Editing a nanobody against an Enterobacter antitoxin

The surface this nanobody covers runs across several strands of an antitoxin from the Enterobacter cloacae complex, taking in neighboring loops and part of a charged helix. Every effect on binding described here is a prediction drawn from a modelled complex, and neither structures nor outcomes are measured.

The target sequence: MKSYITVHSCIIGSGNDFEIDYSSDCMHFEKRDKAIKHGLKNQGSDDFNVGVVDDGRLVSLDWMNEVVSSDPDELHKIELAIGLND

The starting nanobody: QVQLVESGGGLVQAGGSLRLSCAASGRTDSIELIGWFRQAPGKEREFVAAISWILGKTYYADSVKGRFTISRDNAKNTVYLQMNSLKPEDTAVYYCAAKLNEYKLLPGEKLYYWGQGTQVTVSS

Predicted complex (target, then binder):
Amino acid sequence: MKSYITVHSCIIGSGNDFEIDYSSDCMHFEKRDKAIKHGLKNQGSDDFNVGVVDDGRLVSLDWMNEVVSSDPDELHKIELAIGLND
Amino acid sequence: QVQLVESGGGLVQAGGSLRLSCAASGRTDSIELIGWFRQAPGKEREFVAAISWILGKTYYADSVKGRFTISRDNAKNTVYLQMNSLKPEDTAVYYCAAKLNEYKLLPGEKLYYWGQGTQVTVSS
């Protein structure tokens, strides 16, 4: 069963180190459009991606209904960072 | 290994524009994040703009939003910073920087790579 979440990201770091800081309230929606509406209310108009969750695993990130990442290593990193299964 | 070479810096009057380029070479397919930082004399280096390979998303410091645009060409080995409406406070050495994906590092590779910097001077 697929669900949809919002994923927010920003750049953090100081000096010579920097990385992307991922976050999510991990609210699951049954439809992509509902996740988009949620993100627009809570995270600003375009500061988030939609994460697709299948059986508790983050399987893709997209923006405007287009997949922007499906790399398992990257998705697993994001999954852990947002605490998807905590 | 990754190498980054900046170009396009120079002297420009306030209100003017410059376009910086960052040419990346080596193992560029391992880059997770690439972008621009700047450092003015006596100040700490600060984030300017970055683009994520993974998310396809651009990030900007509040001080440059609406004035600067980061992009990359179709070859994906060059990143640009279009700087419009320049102000004297934008004067700095601008550095290109890349962060590699820590899960794709080969032995001996660094997580971060930095260019040599290019001087941007905005006169009033």

Residues are numbered sequentially along each chain, with no antibody numbering scheme. At the start, the binder's L33 and several aromatic side chains gather around the target's I11 and F18, its CDR2 loop reaches the target's Y22, D47 and L61, and CDR3 meets the helix at the target's E74 and K77. Each variant is made from the parent, meaning the best design so far, and compared with it.

We begin with Y103->P in CDR3, and predicted affinity for the target is maintained. The tyrosine rests against the target's K77, whereas proline has no lasting contact, and the salt bridge from the binder's E102 to that lysine goes too. Neither contact seems essential here. The starting design remains the parent.

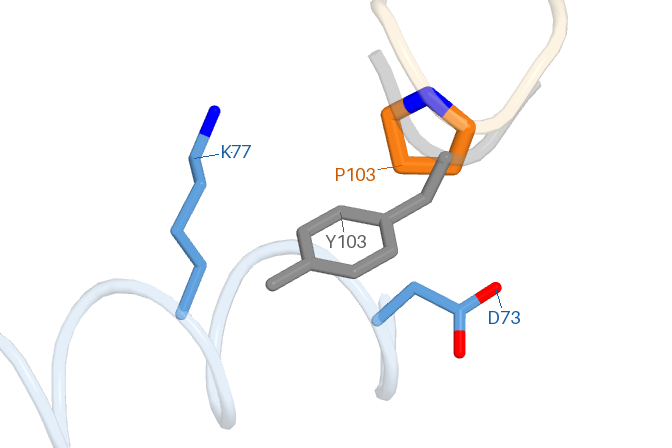
Y103->P beside the target's D73 and K77, with the old side chain in gray, the new one in orange and target residues in blue. These views use one predicted model apiece and draw its polar contacts as dashes; the description keeps to bonds found in a majority of the models.

For A50->D in CDR2, the predicted consequence for complex formation is a large loss. Alanine sits against the target's I11, and with aspartate the model cannot place the binder reliably. A likely reason is the cost of stripping water from a charge and burying it against a hydrocarbon side chain. The edit is dropped.

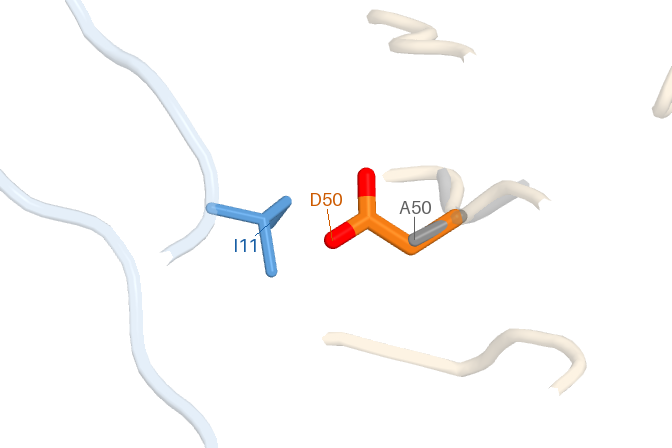
A50->D laid onto the parent's pose, with the target's I11.

Predicted binding after G56->H is better than the parent's. This CDR2 glycine has no stable contact, and histidine only brushes the target's V68. So light a touch hardly explains the gain, though replacing a flexible glycine may also steady the loop. This variant becomes the parent.

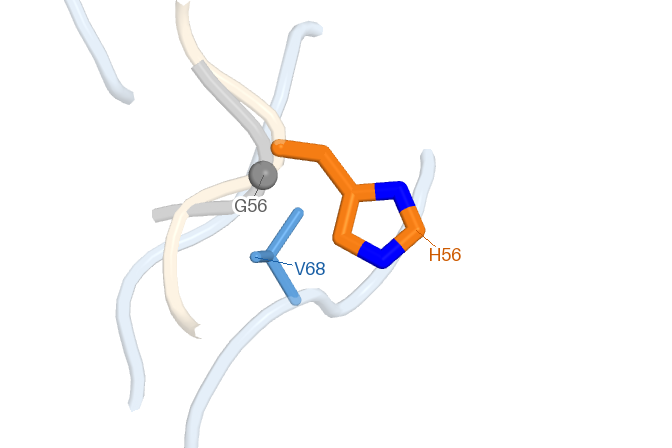
G56->H near the target's V68.

Introduce L33->F + L55->I + Y59->M + A98->D and what you get is a steep decline in predicted binding. In the parent, L33 lies against the target's I11, F18 and I20, L55 against its Y22 and L61, and Y59 along its strand from S9 to I11, while A98 grazes its F18. The variant has no dependable pose. Crowding or a new charge near the hydrophobic patch could be responsible, but no single edit can be blamed, and none is kept.

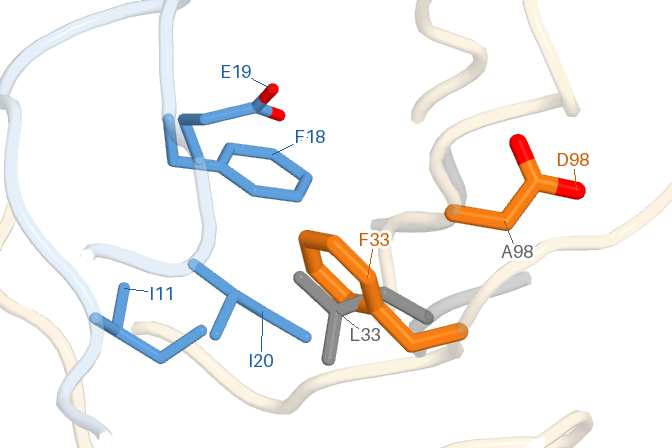
The L33->F and A98->D edits, with the target's I11, F18, E19 and I20.

The sequence containing E32->D + L33->T + L55->I + Y112->H is predicted to bind about as tightly as the parent. The shorter D32 no longer crowds the like charge of the target's E74, but T33 and I55 only skim surfaces that the leucines pack against. H112 keeps the tyrosine's contacts with the target's D17 and F18 and adds a hydrogen bond to the backbone of its N16. Gains and losses may cancel, and L55->I is evidently tolerable in this company. The parent stays.

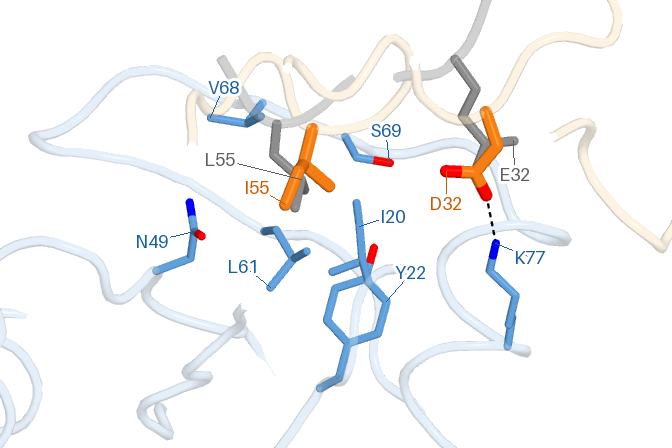
The L55->I and E32->D edits among the target's I20, Y22, N49, L61, V68, S69 and K77.

With K57->Q in place, predicted binding is about the same as for the parent. This CDR2 lysine forms a salt bridge with the target's D47. Glutamine instead leans on that aspartate and hydrogen-bonds to the target's N49 and F48 backbone, while the binder's L55 also gains contact with that asparagine. It looks like an even trade of polar interactions, and the parent is unchanged.

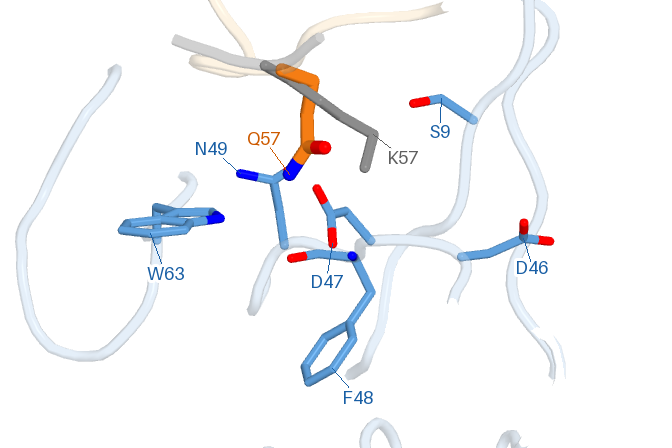
K57->Q with the target's S9, D46, D47, F48, N49 and W63.

Next is A98->P in CDR3, and predicted affinity worsens. Both side chains make only glancing contact with the target's F18, but the neighboring A97 loses its packing on that ring, and the binder's E102 loses its bridge to the target's K77. Proline restricts the backbone and has no amide hydrogen, so it may distort the base of the loop. Alanine stays.

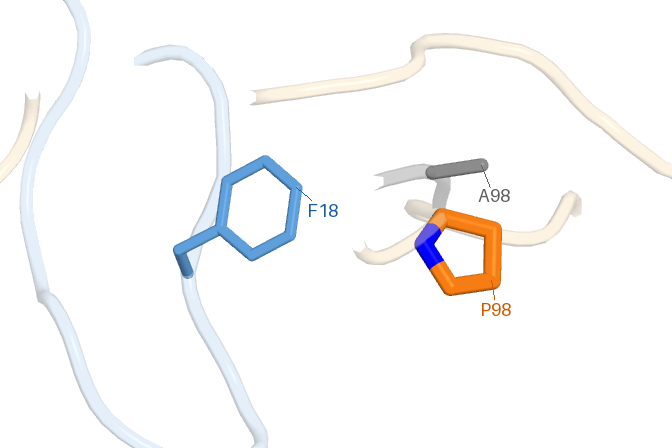
A98->P beside the target's F18.

For S52->R in CDR2, the computed effect on complex formation is a loss. Serine just reaches the target's I20, while arginine presses against it and forms a salt bridge with the target's E74. Meanwhile the binder's L55 comes away from the target's Y22 and L61. The new ion pair apparently fails to pay for the disturbed packing next door, and the edit is discarded.

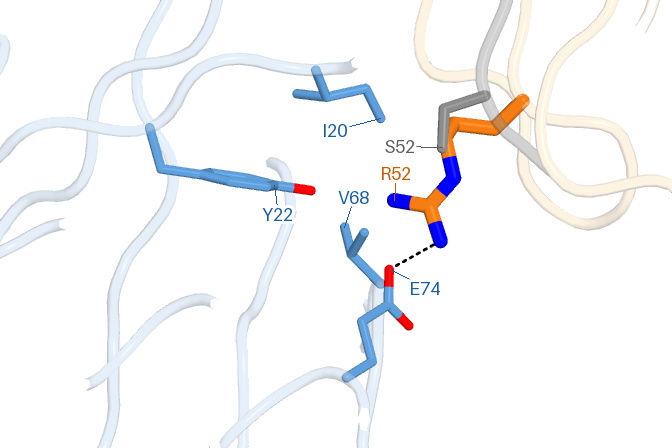
S52->R with the target's I20, Y22, V68 and E74.

Binding after Y59->F is predicted to be on par with the parent's. Removing the hydroxyl from this CDR2 residue costs a hydrogen bond to the target's S9, but the ring still covers the target's S9, C10, I11 and I20. That suggests the ring does most of the work. The parent keeps its tyrosine.

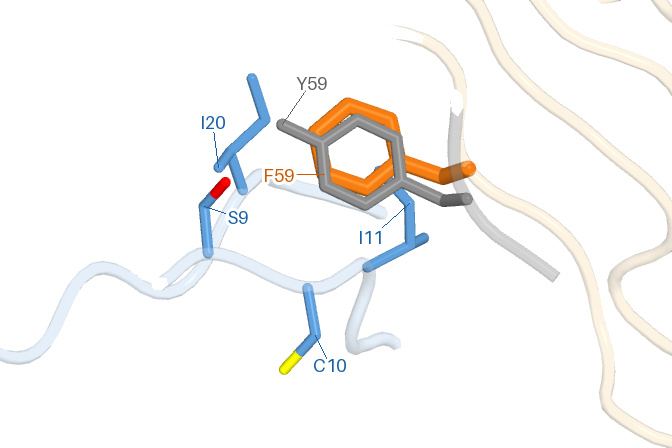
Y59->F against the target's S9, C10, I11 and I20.

Make the edit S52->D and predicted binding declines. Like arginine, aspartate sits more firmly on the target's I20 than serine does, and again the binder's L55 loses the target's L61. Since both charges fare worse, this spot beside a hydrophobic residue probably prefers something small and neutral. Serine is retained.

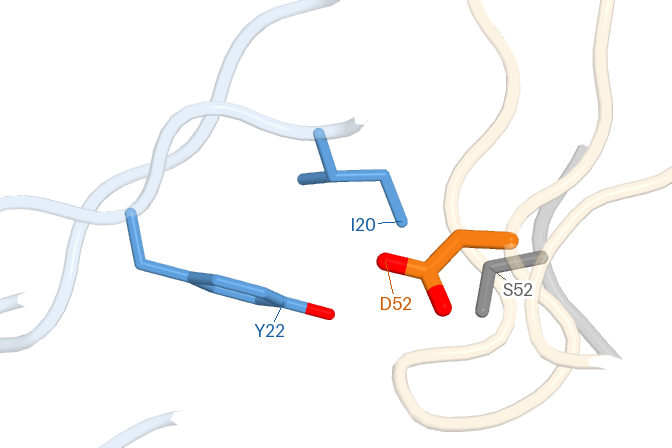
S52->D with the target's I20 and Y22.

The variant carrying L33->I + I54->R + K57->Q + T58->H is predicted to bind much more tightly than the parent. I33 holds the target's I11 and F18 but releases its I20, and the binder's E32 now engages the target's I20, Y22 and K77. R54, like the isoleucine, touches lightly, but brings positive charge near the target's D71 and E74. Q57 trades the salt bridge for hydrogen bonds to the target's N49 and F48 backbone, and H58 grazes the target's D47, which threonine does not reach. K57->Q alone was neutral, so the gain seems to need at least one of its companions. The whole set passes into the new parent.

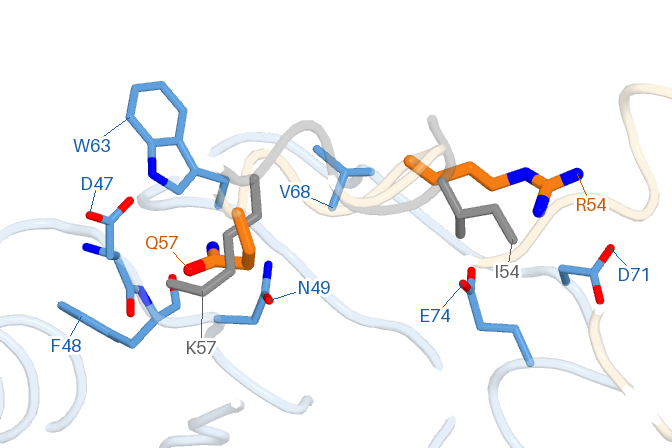
The K57->Q and I54->R edits with the target's D47, F48, N49, W63, V68, D71 and E74.

With I33->L + R54->I + Q57->N + L106->S in place, predicted binding is far weaker than for the parent. L33 regains the target's I20 as the binder's E32 loses its newly made contacts, and I54 removes the charge near the acidic residues. The shorter N57 still bonds to the target's N49 but misses its F48 backbone. Position 106 makes no steady contact either way. The loss cannot be pinned on any one edit, and the parent stands.

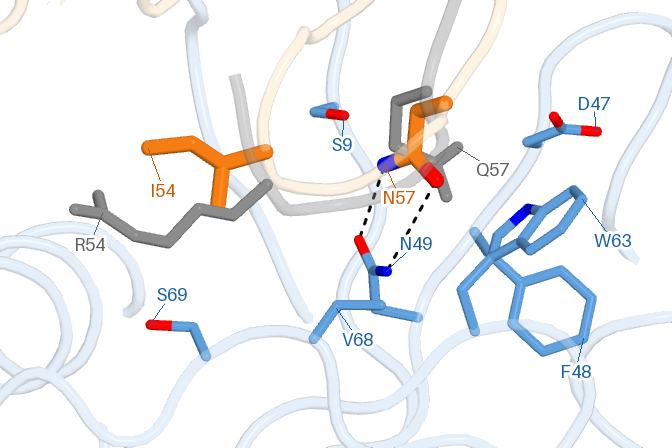
The Q57->N and R54->I edits with the target's S9, D47, F48, N49, W63, V68 and S69.

Then comes R54->Y, and predicted affinity falls. Arginine hovers near the target's V68, S69, D71 and E74, whereas tyrosine packs directly on that glutamate. The binder's K104 also loses a salt bridge to the target's D73. Closer contact does not help, plausibly because a neutral ring complements an acidic patch less well than a positive charge. Arginine stays.

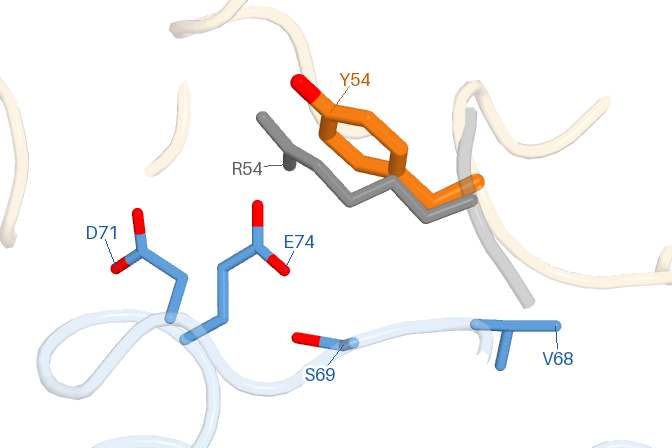
R54->Y with the target's V68, S69, D71 and E74.

For L55->G, the modelled consequence for the complex is a large loss. Leucine packs against the target's L61 and E74, and its backbone hydrogen-bonds to the target's N49. Glycine keeps none of this and only skirts the target's E66 and V68, while the binder's E32 loses its bond to the target's Y22. Removing the side chain probably both empties a hydrophobic contact and loosens CDR2. The edit is not kept.

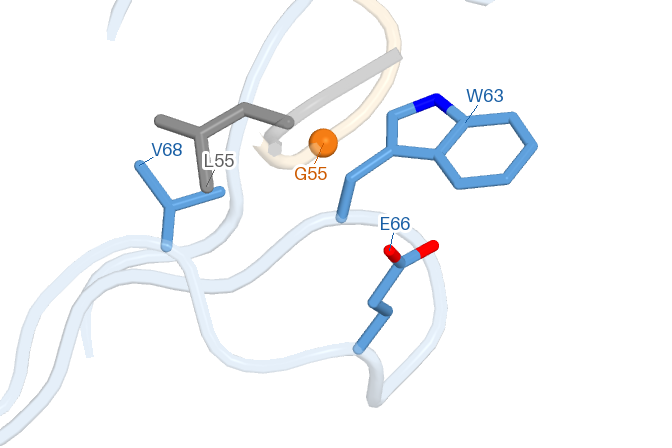
L55->G with the target's W63, E66 and V68, the parent laid onto the variant's pose.

Predicted binding after Q57->L is much worse than the parent's. Leucine cannot make glutamine's hydrogen bonds to the target's F48 and N49, and it settles against the target's S9, I11, I20 and D47. The binder's Y59 loses its bond to the target's S9, and the binder's F47 loses the target's I11. A greasy side chain seems to forfeit the polar contacts and disturb its neighbors as well, so glutamine remains.

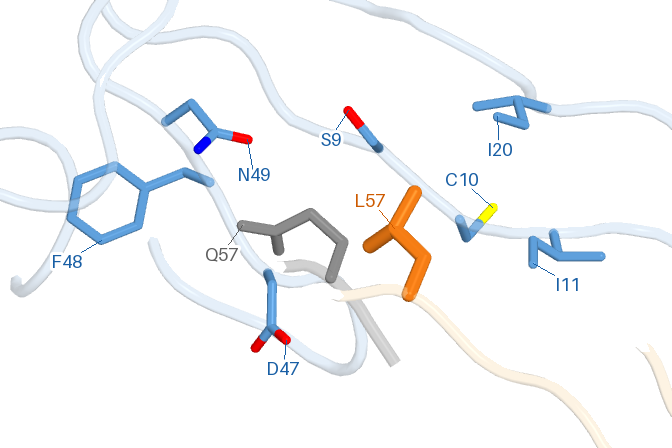
Q57->L among the target's S9, C10, I11, I20, D47, F48 and N49.

Introduce K99->A in CDR3 and there is no real shift in predicted binding. Lysine lies on the target's F18 and pairs with its E19, but also sits near its positively charged K77. Alanine keeps the F18 contact and sheds both the attraction and the repulsion, which may roughly cancel. The parent is unchanged.

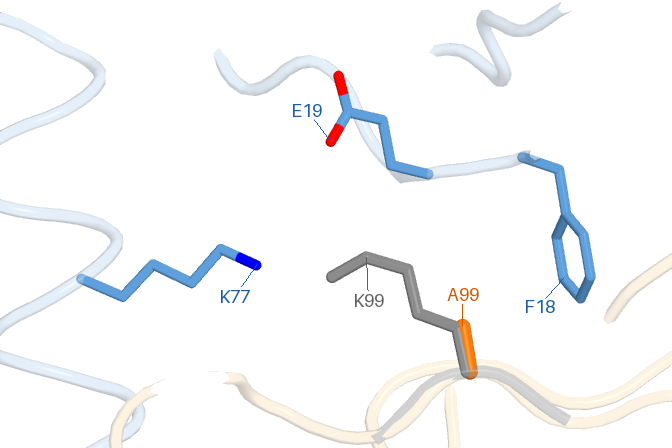
K99->A with the target's F18, E19 and K77.

The sequence with R54->K is expected to bind with essentially unchanged tightness. Lysine turns arginine's loose approach into a salt bridge with the target's E74, and the binder's H58 bonds to the target's D47, while the binder's K104 loses its bridge to the target's D73. Together with the tyrosine result, this suggests that positive charge matters more than the side chain supplying it. Arginine is carried on.

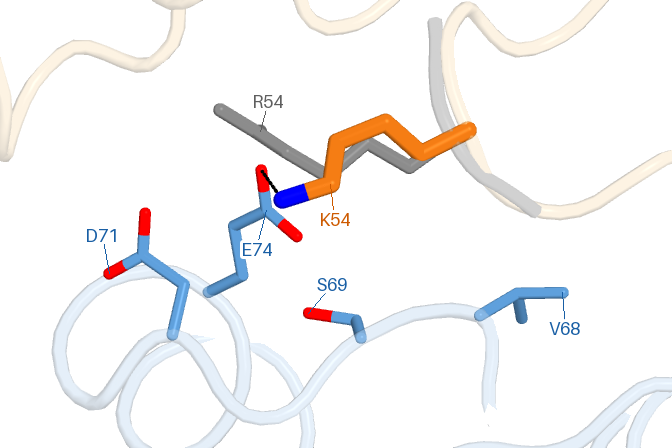
R54->K with the target's V68, S69, D71 and E74.

With E32->M + Y59->R + N101->D + Y103->E in place, predicted binding is far weaker than the parent's, and no trustworthy pose emerges. The edits remove E32's polar links to the target's Y22 and K77, replace the ring on the target's I11 with a charge, and add acids at positions facing the target's D73 and E74. Any of these could hurt, and the variant cannot separate them. All are dropped.

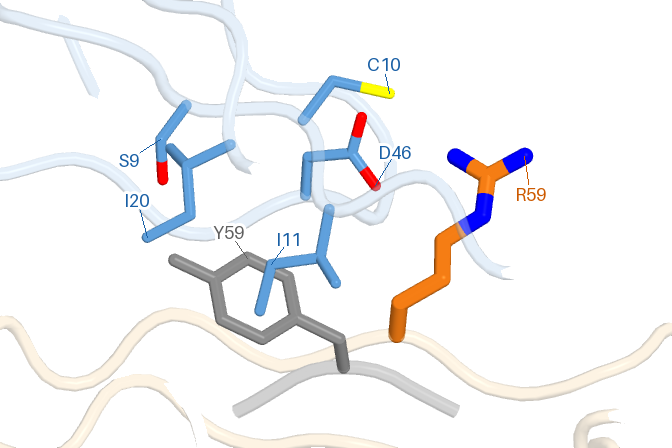
The Y59->R edit with the target's S9, C10, I11, I20 and D46.

Now take K104->S in CDR3, and predicted affinity improves. Lysine forms salt bridges with the target's D71 and D73, whereas serine makes no persistent contact. Elsewhere the binder's I33 picks up the target's E19 and its F37 the target's S14, but E32 loses the target's Y22 and K77. These contacts do not readily explain the gain, although exposed salt bridges often contribute little. This variant becomes the parent.

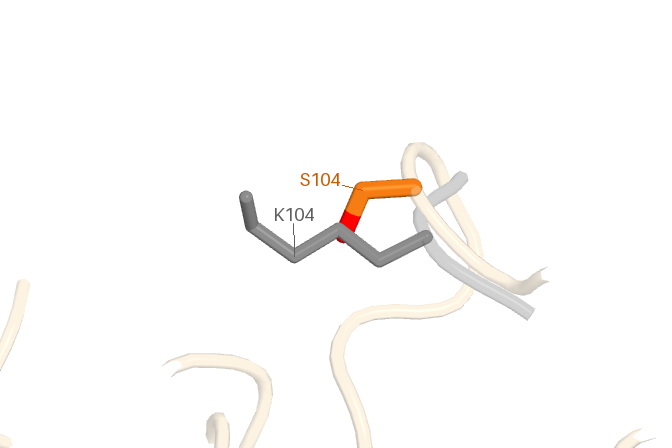
K104->S, with the parent laid onto the variant's pose and no target residue close enough to draw.

That last variant is the best design overall. It carries L33->I + I54->R + G56->H + K57->Q + T58->H + K104->S, has a confidently modelled interface, and is predicted to bind far better than the start.

The final sequence: QVQLVESGGGLVQAGGSLRLSCAASGRTDSIEIIGWFRQAPGKEREFVAAISWRLHQHYYADSVKGRFTISRDNAKNTVYLQMNSLKPEDTAVYYCAAKLNEYSLLPGEKLYYWGQGTQVTVSS

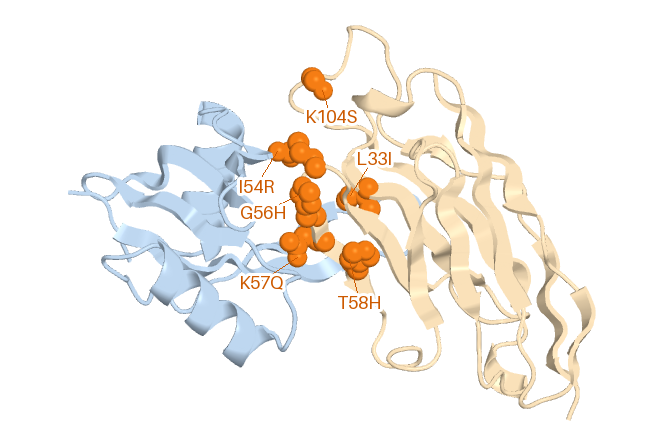
The final complex, with the target in pale blue, the binder in pale orange and side chains that differ from the start as orange spheres.

The predictions favor a binder that covers the target's I11, F18 and I20 with nonpolar side chains. That means an aliphatic residue at binder position 33, a ring at 59 whose hydroxyl is optional, and small neutral residues at 50 and 52. The binder's F37, F47, Y112 and W114 complete this cover, though their individual contributions are untested.

In CDR2, the predictions favor a positive charge at 54 facing the target's E74, a bulky aliphatic side chain at 55 near the target's Y22, and a long polar one such as glutamine at 57 for the target's D47 to N49 stretch. Histidine is favored over glycine at 56, where it ends up against the target's W63 and bonded to its E66. H58 bonds to the target's D47, but is never tested alone.

CDR3's contacts with the helix look more dispensable, and serine is favored over lysine at 104. The changes to avoid, by these predictions, are aspartate at 50, a charge at 52, tyrosine at 54, glycine at 55, leucine at 57 and proline at 98.